# A nanobody against RecX, mutation by mutation

The surface our nanobody covers on the regulatory protein RecX, from Orbaceae, is made mainly of two helices and the loop between them. It offers aliphatic side chains edged by lysines and acidic residues. Nothing here comes from a binding measurement: every structure and outcome is computed.

The target sequence: MTFSGVEKTLYYKAVQLLAQRSHSTVELKQKLVIYASKKYDNLDSLSKHIEAVINHCLSHHWLDDQDYINQYIAIRARKGYGKHRIVMELKQKGLDSSLISSLIHQKEIDWVQLAYRQVKKKCNSFKNADAQQKVKIRQFLLYRGFSHGDICDVFTLFR

The starting nanobody: EVQLQASGGGLVQAGGSLRLSCAASGSLGKNSILAWYRQSPGKERELVAKSYNGYTGYADSVKGRFTISNDAAKNTVDLQMNSLKPEDTAVYYCNAVNFDLHYTGISYNDVWGQGTQVTVSS

Modelled complex:
């Protein structure tokens, strides 16, 4: 890596950030822009310097958007969030939509079972729930980002 | 493309106040670096104040006297100038810098408003 003064400073900041946790490519770029804008008045060559640092991090596998998406899906699914919400959150982070779609479908996640577990946590006796309670549970699962089809399957499982 | 229009300049006596306003023709996204610059006769243009994602920064010569603020709802960035001195006499320019961050690359956009004259008489 050929260091300039600004690139060297940005590189050290990138390493510091990546040592704390993984980042998506866009997220790291954003943090480097924020950092540089506070530190420097002249930002004319900033995008060139950031790209050099990002490419270095990519070449050493410190950044990997595929790994980031896989980890994010696993973590959010374990927290009881459904496919639609996870995809929406990943898109808002600036990740490649076709990569998100490929990876979310490739994961062997039983979304119906996850939704079922959320119902059991939310309602001790869903089988005996009245119509108003079932409407509230459906709204809860939709808020969590489960699909209508998966929610319908969950309700079938409680019969 | 976003266009910037500055207003609020004029003649004021030393010790007075002025508020400059810079209106944007489109959304000034959260990732825009908003700034005011000034240029006095015979001098190079200098940064006066900048704002980015809640952070503000000021030139030493205006610190404590000038305040930059932005209103995302109005798409404006303002410069409140208090305790004005004859040395503050200059043409003031607003500027917006936007980094369009994408997983494949970064685009840099640099937009300048027309200058507005501020004259501070002794």
């Amino acid at each position: 890596m050929t260091f300039s003064g600004v690139e060297k400073t940005l590189y050290y900041k990138a390493v510091q950030l990546l040592a704390q946790r993984s980042h998506s490519t866009v997220e790291l770029k954003q943090k480097l822009v924020i950092y540089a804008s506070k530190k420097y008045d002249n930002l004319d060559s900033l995008s060139k310097h950031i790209e050099a640092v990002i490419n270095h991090c990519l070449s050493h596998h410190w950044l990997d958007d595929q790994d980031y998406i896989n980890q994010y899906i696993a973590i959010r699914a374990r927290k009881g969030y459904g496919k639609h919400r996870i995809v929406m959150e990943l898109k808002q982070k600036g990740l490649d939509s076709s990569l998100i779609s490929s990876l979310i479908h490739q994961k062997e996640i039983d979304w119906v079972q996850l939704a079922y577990r959320q119902v059991k946590k939310k309602c001790n006796s869903f089988k005996n729930a009245d119509a108003q309670q079932k409407v509230k549970i459906r709204q809860f699962l939709l808020y969590r980002g489960f699909s209508h089809g998966d929610i319908c399957d969950v309700f079938t499982l409680f019969r | 493309e976003v266009q910037l229009q500055a207003s609020g300049g004029g003649l004021v006596q030393a010790g007075g106040s002025l508020r400059l306003s810079c209106a944007a023709s489109g959304s000034l996204g959260k990732n825009s670096i908003l700034a005011w610059y000034r240029q006095s006769p015979g001098k190079e243009r200098e940064l006066v104040a900048k704002s980015y994602n809640g952070y503000t920064g000021y030139a030493d010569s205006v610190k404590g006297r000038f305040t930059i603020s932005n209103d995302a709802a109005k798409n404006t960035v303002d410069l409140q100038m208090n305790s004005l001195k004859p040395e503050d006499t200059a043409v003031y320019y607003c500027n917006a810098v936007n980094f369009d961050l994408h997983y494949t690359g970064i685009s840099y956009n640099d937009v300048w408003g027309q200058g507005t004259q501020v004259t501070v008489s002794s």

Residues are numbered sequentially along each chain, without an antibody numbering scheme. Every mutation is in the binder, and each mutant is compared with the template, the best design up to that point.

## I33N, F99N and Y108Q

Binder I33 in CDR1 rests on target S37. In CDR3, F99 lies against target V33, L43, L46 and S47, and Y108 hydrogen-bonds to target D44. Does swapping in three amides make a better binder?

No, it is predicted to be a far poorer one, with no reliable placement on RecX. Taking an aromatic ring off a hydrophobic patch is a plausible cause, though the three effects cannot be separated.

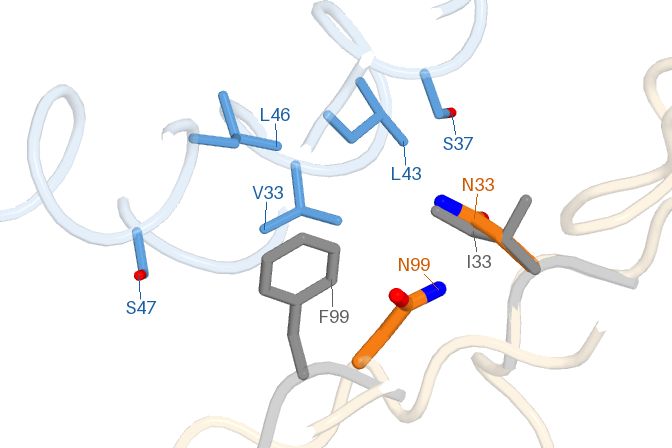
F99N and I33N laid onto the template's pose near target V33, S37, L43 and L46, with old side chains gray, new ones orange and target residues blue. These views use one predicted model apiece and draw its polar contacts as dashes; some don't hold up in repeat predictions, and the text doesn't count them.

## L101F and I106L

In CDR3, L101 touches target K29 and Q30, while I106 touches target K29, S47, I50 and E51. Do these hydrophobic swaps tighten or loosen the modelled complex?

They loosen it. F101 additionally reaches target V33, but L106 leaves K29. Binder G105 gains a backbone hydrogen bond to K29, while binder N31 and Y108 lose their bonds to target Q30 and D44. The new shapes may disturb their neighbours.

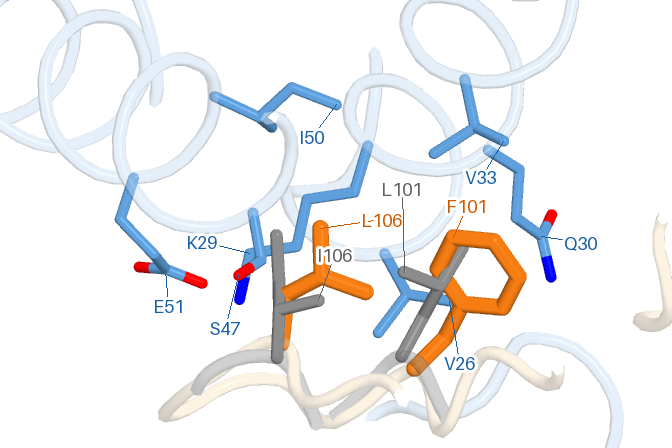
I106L and L101F beside target K29, Q30, V33, S47, I50 and E51.

## Y52W, F99G and Y103R

Y52 in CDR2 covers target V33, I34 and S37, F99 occupies the hydrophobic patch, and Y103 in CDR3 leans on target D96. True or false: this mutant would favor binding.

False; it is predicted to disfavor binding heavily, and no convincing complex emerges. Glycine leaves the patch bare and makes the loop more flexible, though either companion mutation could also be responsible.

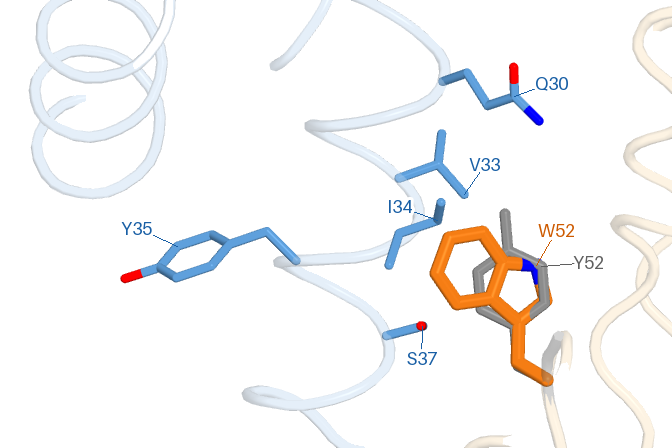
Y52W laid onto the template's pose near target V33, I34 and S37.

## N31D and Y103R

N31 in CDR1 hydrogen-bonds to target Q30, and Y103 sits against target D96. With a charge at each position, is the mutant a weaker or stronger partner?

Much weaker, the model suggests, and its placement is uncertain. Arginine might have paired with D96, but target K29 is also nearby and could repel it. The aspartate's share in the result is unknown.

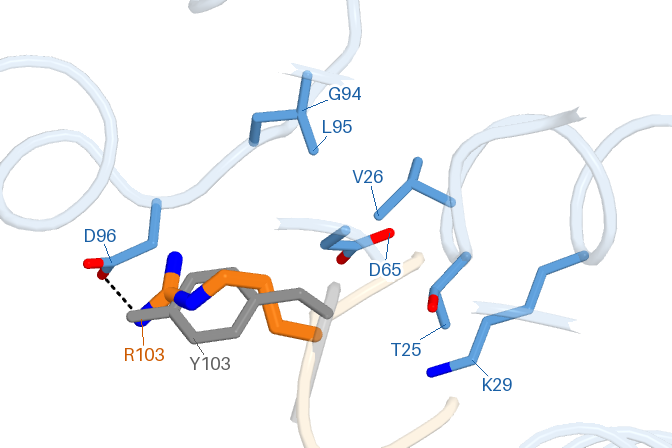
Y103R near target K29, G94, L95 and D96.

## G57K, L101I and G105S

G57 in CDR2 makes no steady contact, L101 touches target K29 and Q30, and G105 in CDR3 only grazes target K29 and E51. We want a binder at least as good as the template. Does this one clear that bar?

Yes, it is predicted to surpass it, and becomes the template. K57 forms a salt bridge with target D41, which binder K50 already engages. I101 adds target V26 and V33 to its contacts, while S105 stays marginal. Binder Y103 gains a backbone hydrogen bond to K29, and N31 loses its bond to Q30. Both the charge pairing and the broader hydrophobic contact could contribute.

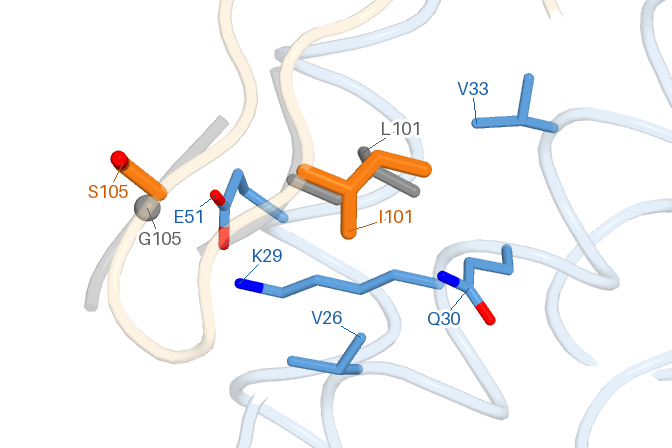
L101I and G105S beside target V26, K29, Q30, V33 and E51.

## T104N

T104 in CDR3 only brushes target K29 and E51. Is asparagine here deleterious to binding?

No, it is computed to be about neutral, and the template stays. N104 is just as peripheral. Binder S105 gains a backbone hydrogen bond to K29 while I106 loses touch with that lysine, perhaps an even trade.

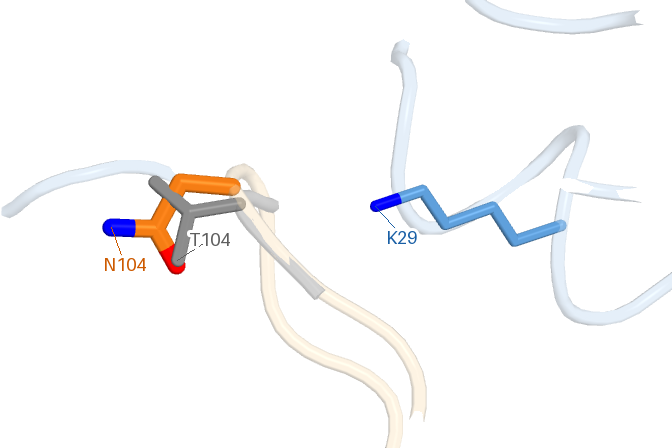
T104N beside target K29.

## Y108Q

In the template, Y108 lies against target L43 and D44. Does glutamine, this time on its own, make a better binder?

Yes, it is the better binder in the prediction, and is carried forward. Q108 hydrogen-bonds to the backbone of target L43, L46 and S47, and to the S47 side chain. A slim amide that both donates and accepts hydrogen bonds seems to suit this turn from loop into helix better than a ring does. The first mutant's poor showing therefore probably came from I33N, F99N or the combination.

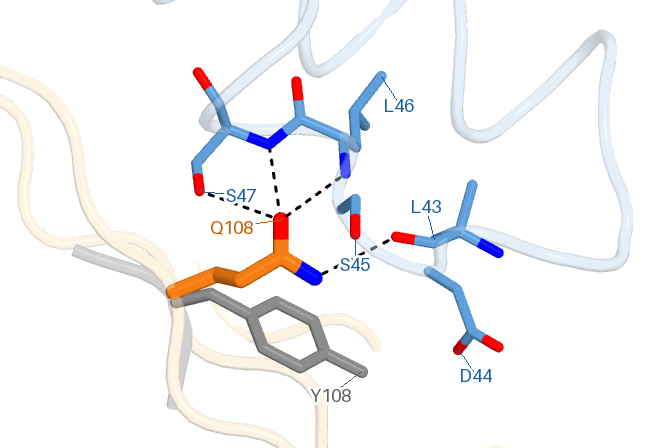
Y108Q beside target L43, D44, S45, L46 and S47.

## Y52W, S105T and S107P

Y52 now touches target V33 and I34. In CDR3, S105 makes a backbone hydrogen bond to target K29, and S107 skims target S47. Do these mutations tighten or loosen the modelled complex?

They loosen it greatly, leaving no dependable binding mode. Tryptophan may crowd the target helix, or proline may distort the loop between binder I106 and Q108, but no contacts are available to decide.

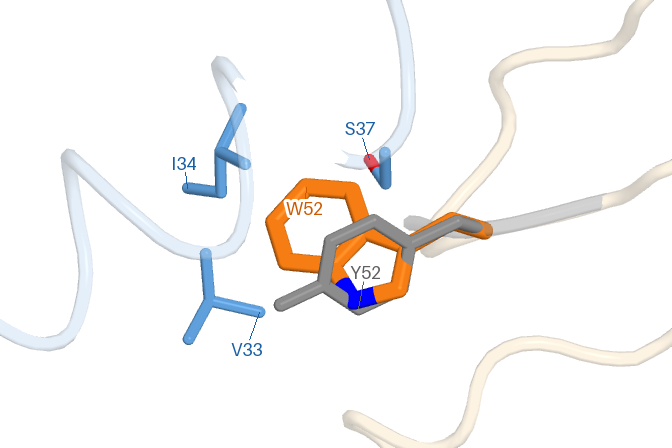
Y52W laid onto the template's pose near target V33, I34 and S37.

## Y52H, S105K and Q108E

The old residues here are Y52 on target V33 and I34, S105 bonded to target K29, and Q108 bonded along target L43, L46 and S47. True or false: the mutant would favor binding.

False; predicted binding suffers badly, and the nanobody finds no settled position. Glutamate cannot donate hydrogen bonds as glutamine does, and it brings negative charge near target D44. K105 could also be repelled by K29, and histidine's role is unresolved.

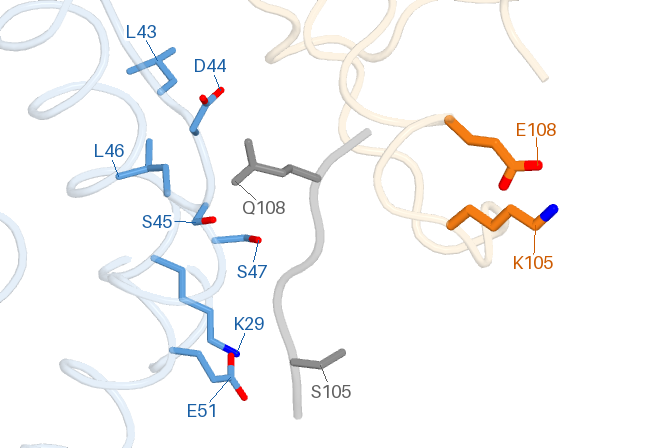
Q108E and S105K laid onto the template's pose near target K29, L43, D44, S47 and E51.

## Y55W, I101L and I106Y

Y55 in CDR2 rests on target K38. I101 meets target V26, K29 and Q30, and I106 meets target K29, S47, I50 and E51, with a backbone hydrogen bond to E51. Is this bulkier mutant a weaker or stronger partner?

Far weaker, by the computation. W55 adds target S37, but L101 loses V26. Y106 reaches target I54 while giving up S47, I50 and the backbone bond, which suggests the ring is too large for isoleucine's niche.

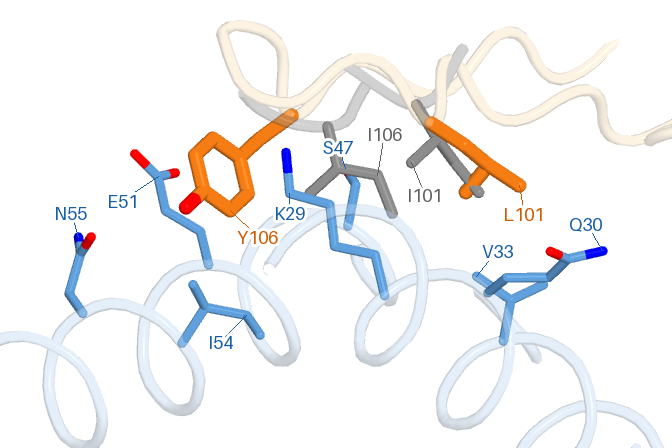
I106Y and I101L beside target K29, Q30, S47, E51 and I54.

## Y52K and Y103F

Y52 contacts target V33 and I34, and Y103 contacts target D96. Does this mutant at least match the template?

No, it is predicted to fall far short, without a trustworthy pose. Lysine puts a charge against hydrophobic side chains, and phenylalanine lacks a hydroxyl to offer D96. Either could matter.

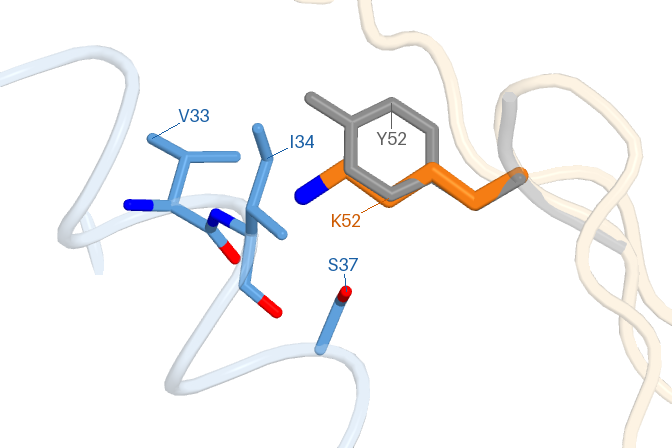
Y52K laid onto the template's pose near target V33, I34 and S37.

## I33V and Y52V

Binder I33 now touches target S37 and L43, and Y52 still covers target V33 and I34. Is trimming both to valine deleterious?

No, it is predicted to be advantageous, and this mutant becomes the template. Binder V33 keeps target L43, and V52 settles against target S37. Binder N53 now reaches target I34, and binder V97 reaches L43. Smaller side chains may let their neighbours approach, although neither valine is tested alone.

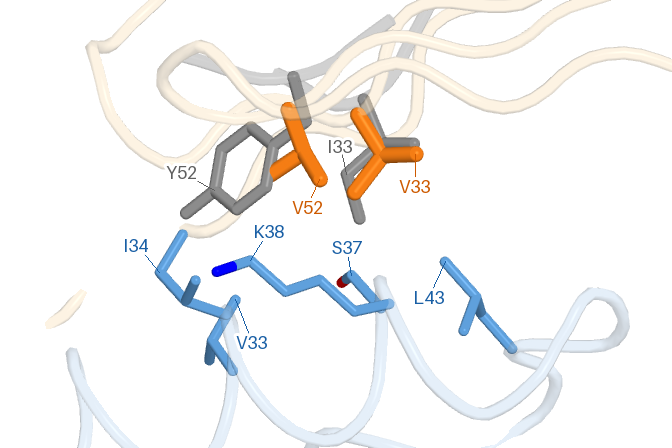
Y52V and I33V beside target V33, I34, S37, K38 and L43.

## S105G, I106L and S107T

S105 bonds through its backbone to target K29, I106 sits among target S47, I50 and E51, and S107 is at the fringe of S47. Is this mutant a better binder?

No, the two are predicted to be on par, so the template stays. The backbone hydrogen bonds from positions 105 and 106 disappear, but L106 keeps the hydrophobic niche and adds target V33, which may compensate. T107 remains marginal. Leucine at 106 can thus be tolerated, at least in this company.

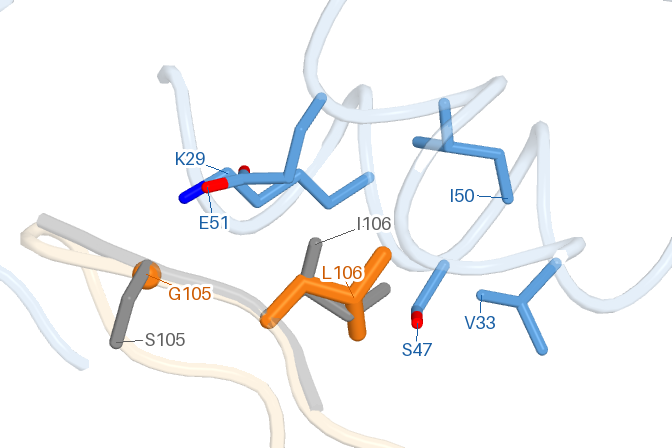
I106L and S105G beside target K29, V33, S47, I50 and E51.

## K30L, K50W and V52Q

Binder K30 in CDR1 hardly meets target Q30, and V52 touches target S37. Binder K50 in CDR2 hydrogen-bonds to the backbone of target S37 and Y40 and forms a salt bridge with D41. Do these mutations tighten or loosen the modelled complex?

They loosen it sharply, and no credible arrangement is found. Tryptophan cannot reproduce lysine's charged network, making K50W the likeliest of three suspects.

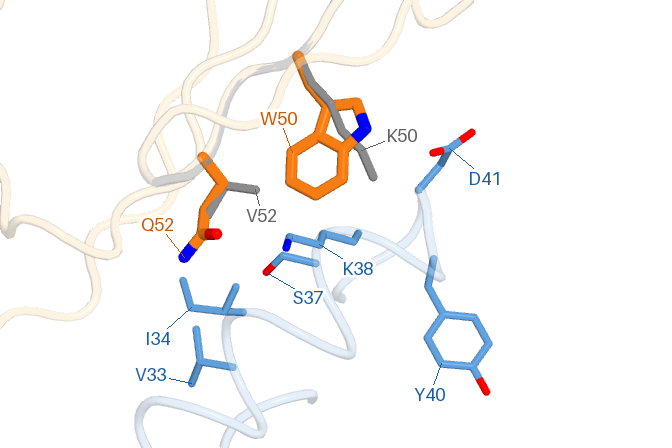
K50W and V52Q laid onto the template's pose near target S37, Y40 and D41.

## K50Y

Now only K50 changes, the lysine that engages target S37, Y40 and D41. True or false: tyrosine here would favor binding.

False; the model says it would strongly disfavor it. The nanobody adopts a different pose, with Y50 against target L18, A19 and W62 and hydrogen-bonded to the backbone of L18 and A19. These contacts belong to another site, suggesting that the lysine holds the original pose in place.

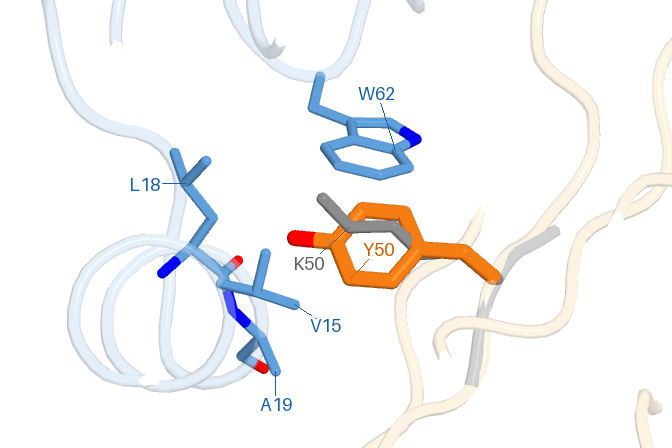
K50Y near target L18, A19 and W62, with the old binder laid onto the new pose.

## K50L

Leucine offers an aliphatic chain without the amino group that K50 presents to target S37, Y40 and D41. Is this mutant a weaker or stronger partner?

Much weaker, it appears from the model, which cannot place it with any certainty. Since tyrosine also fares badly, bulk alone is an unlikely explanation. The site probably needs a positively charged hydrogen-bond donor.

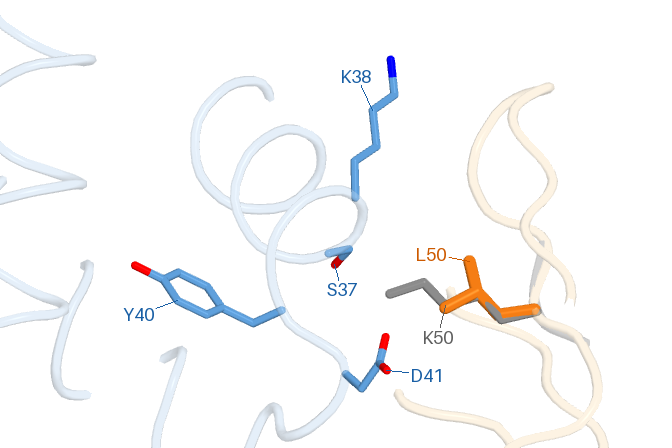
K50L laid onto the template's pose near target S37, K38, Y40 and D41.

## What this surface asks of a binder

The best design carries I33V, Y52V, G57K, L101I, G105S and Y108Q. It is predicted to bind far better than the starting nanobody, with a confidently modelled interface.

Its sequence: EVQLQASGGGLVQAGGSLRLSCAASGSLGKNSVLAWYRQSPGKERELVAKSVNGYTKYADSVKGRFTISNDAAKNTVDLQMNSLKPEDTAVYYCNAVNFDIHYTSISQNDVWGQGTQVTVSS

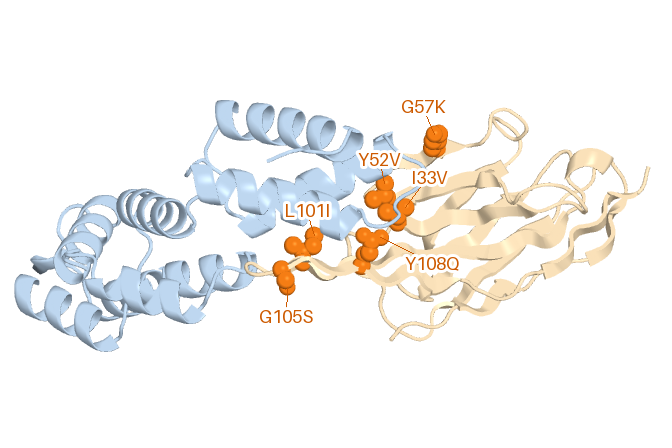
The final complex, with the target pale blue, the binder pale orange and side chains that differ from the start as orange spheres.

The clearest preferences come from single mutations. The predictions favor lysine at binder position 50, facing target D41 and the nearby backbone, and glutamine at 108, bonding along target L43, L46 and S47.

Evidence from combined mutations is less direct. It favors another lysine at 57 for target D41, and small valines at 33 and 52 for target L43 and S37. In CDR3 it favors phenylalanine at 99 over target V33 and L46, isoleucine at 101 beside V26, tyrosine at 103 against D96, and isoleucine or leucine at 106 against I50. The backbone of this loop also bonds to target K29, while position 104 accepts threonine or asparagine.

Above all, the predictions discourage replacing binder K50 with an uncharged residue. More tentatively, they argue against stripping the ring from 99, replacing Y103, placing tryptophan or a charge at 52, enlarging 106 to an aromatic, or making 108 acidic.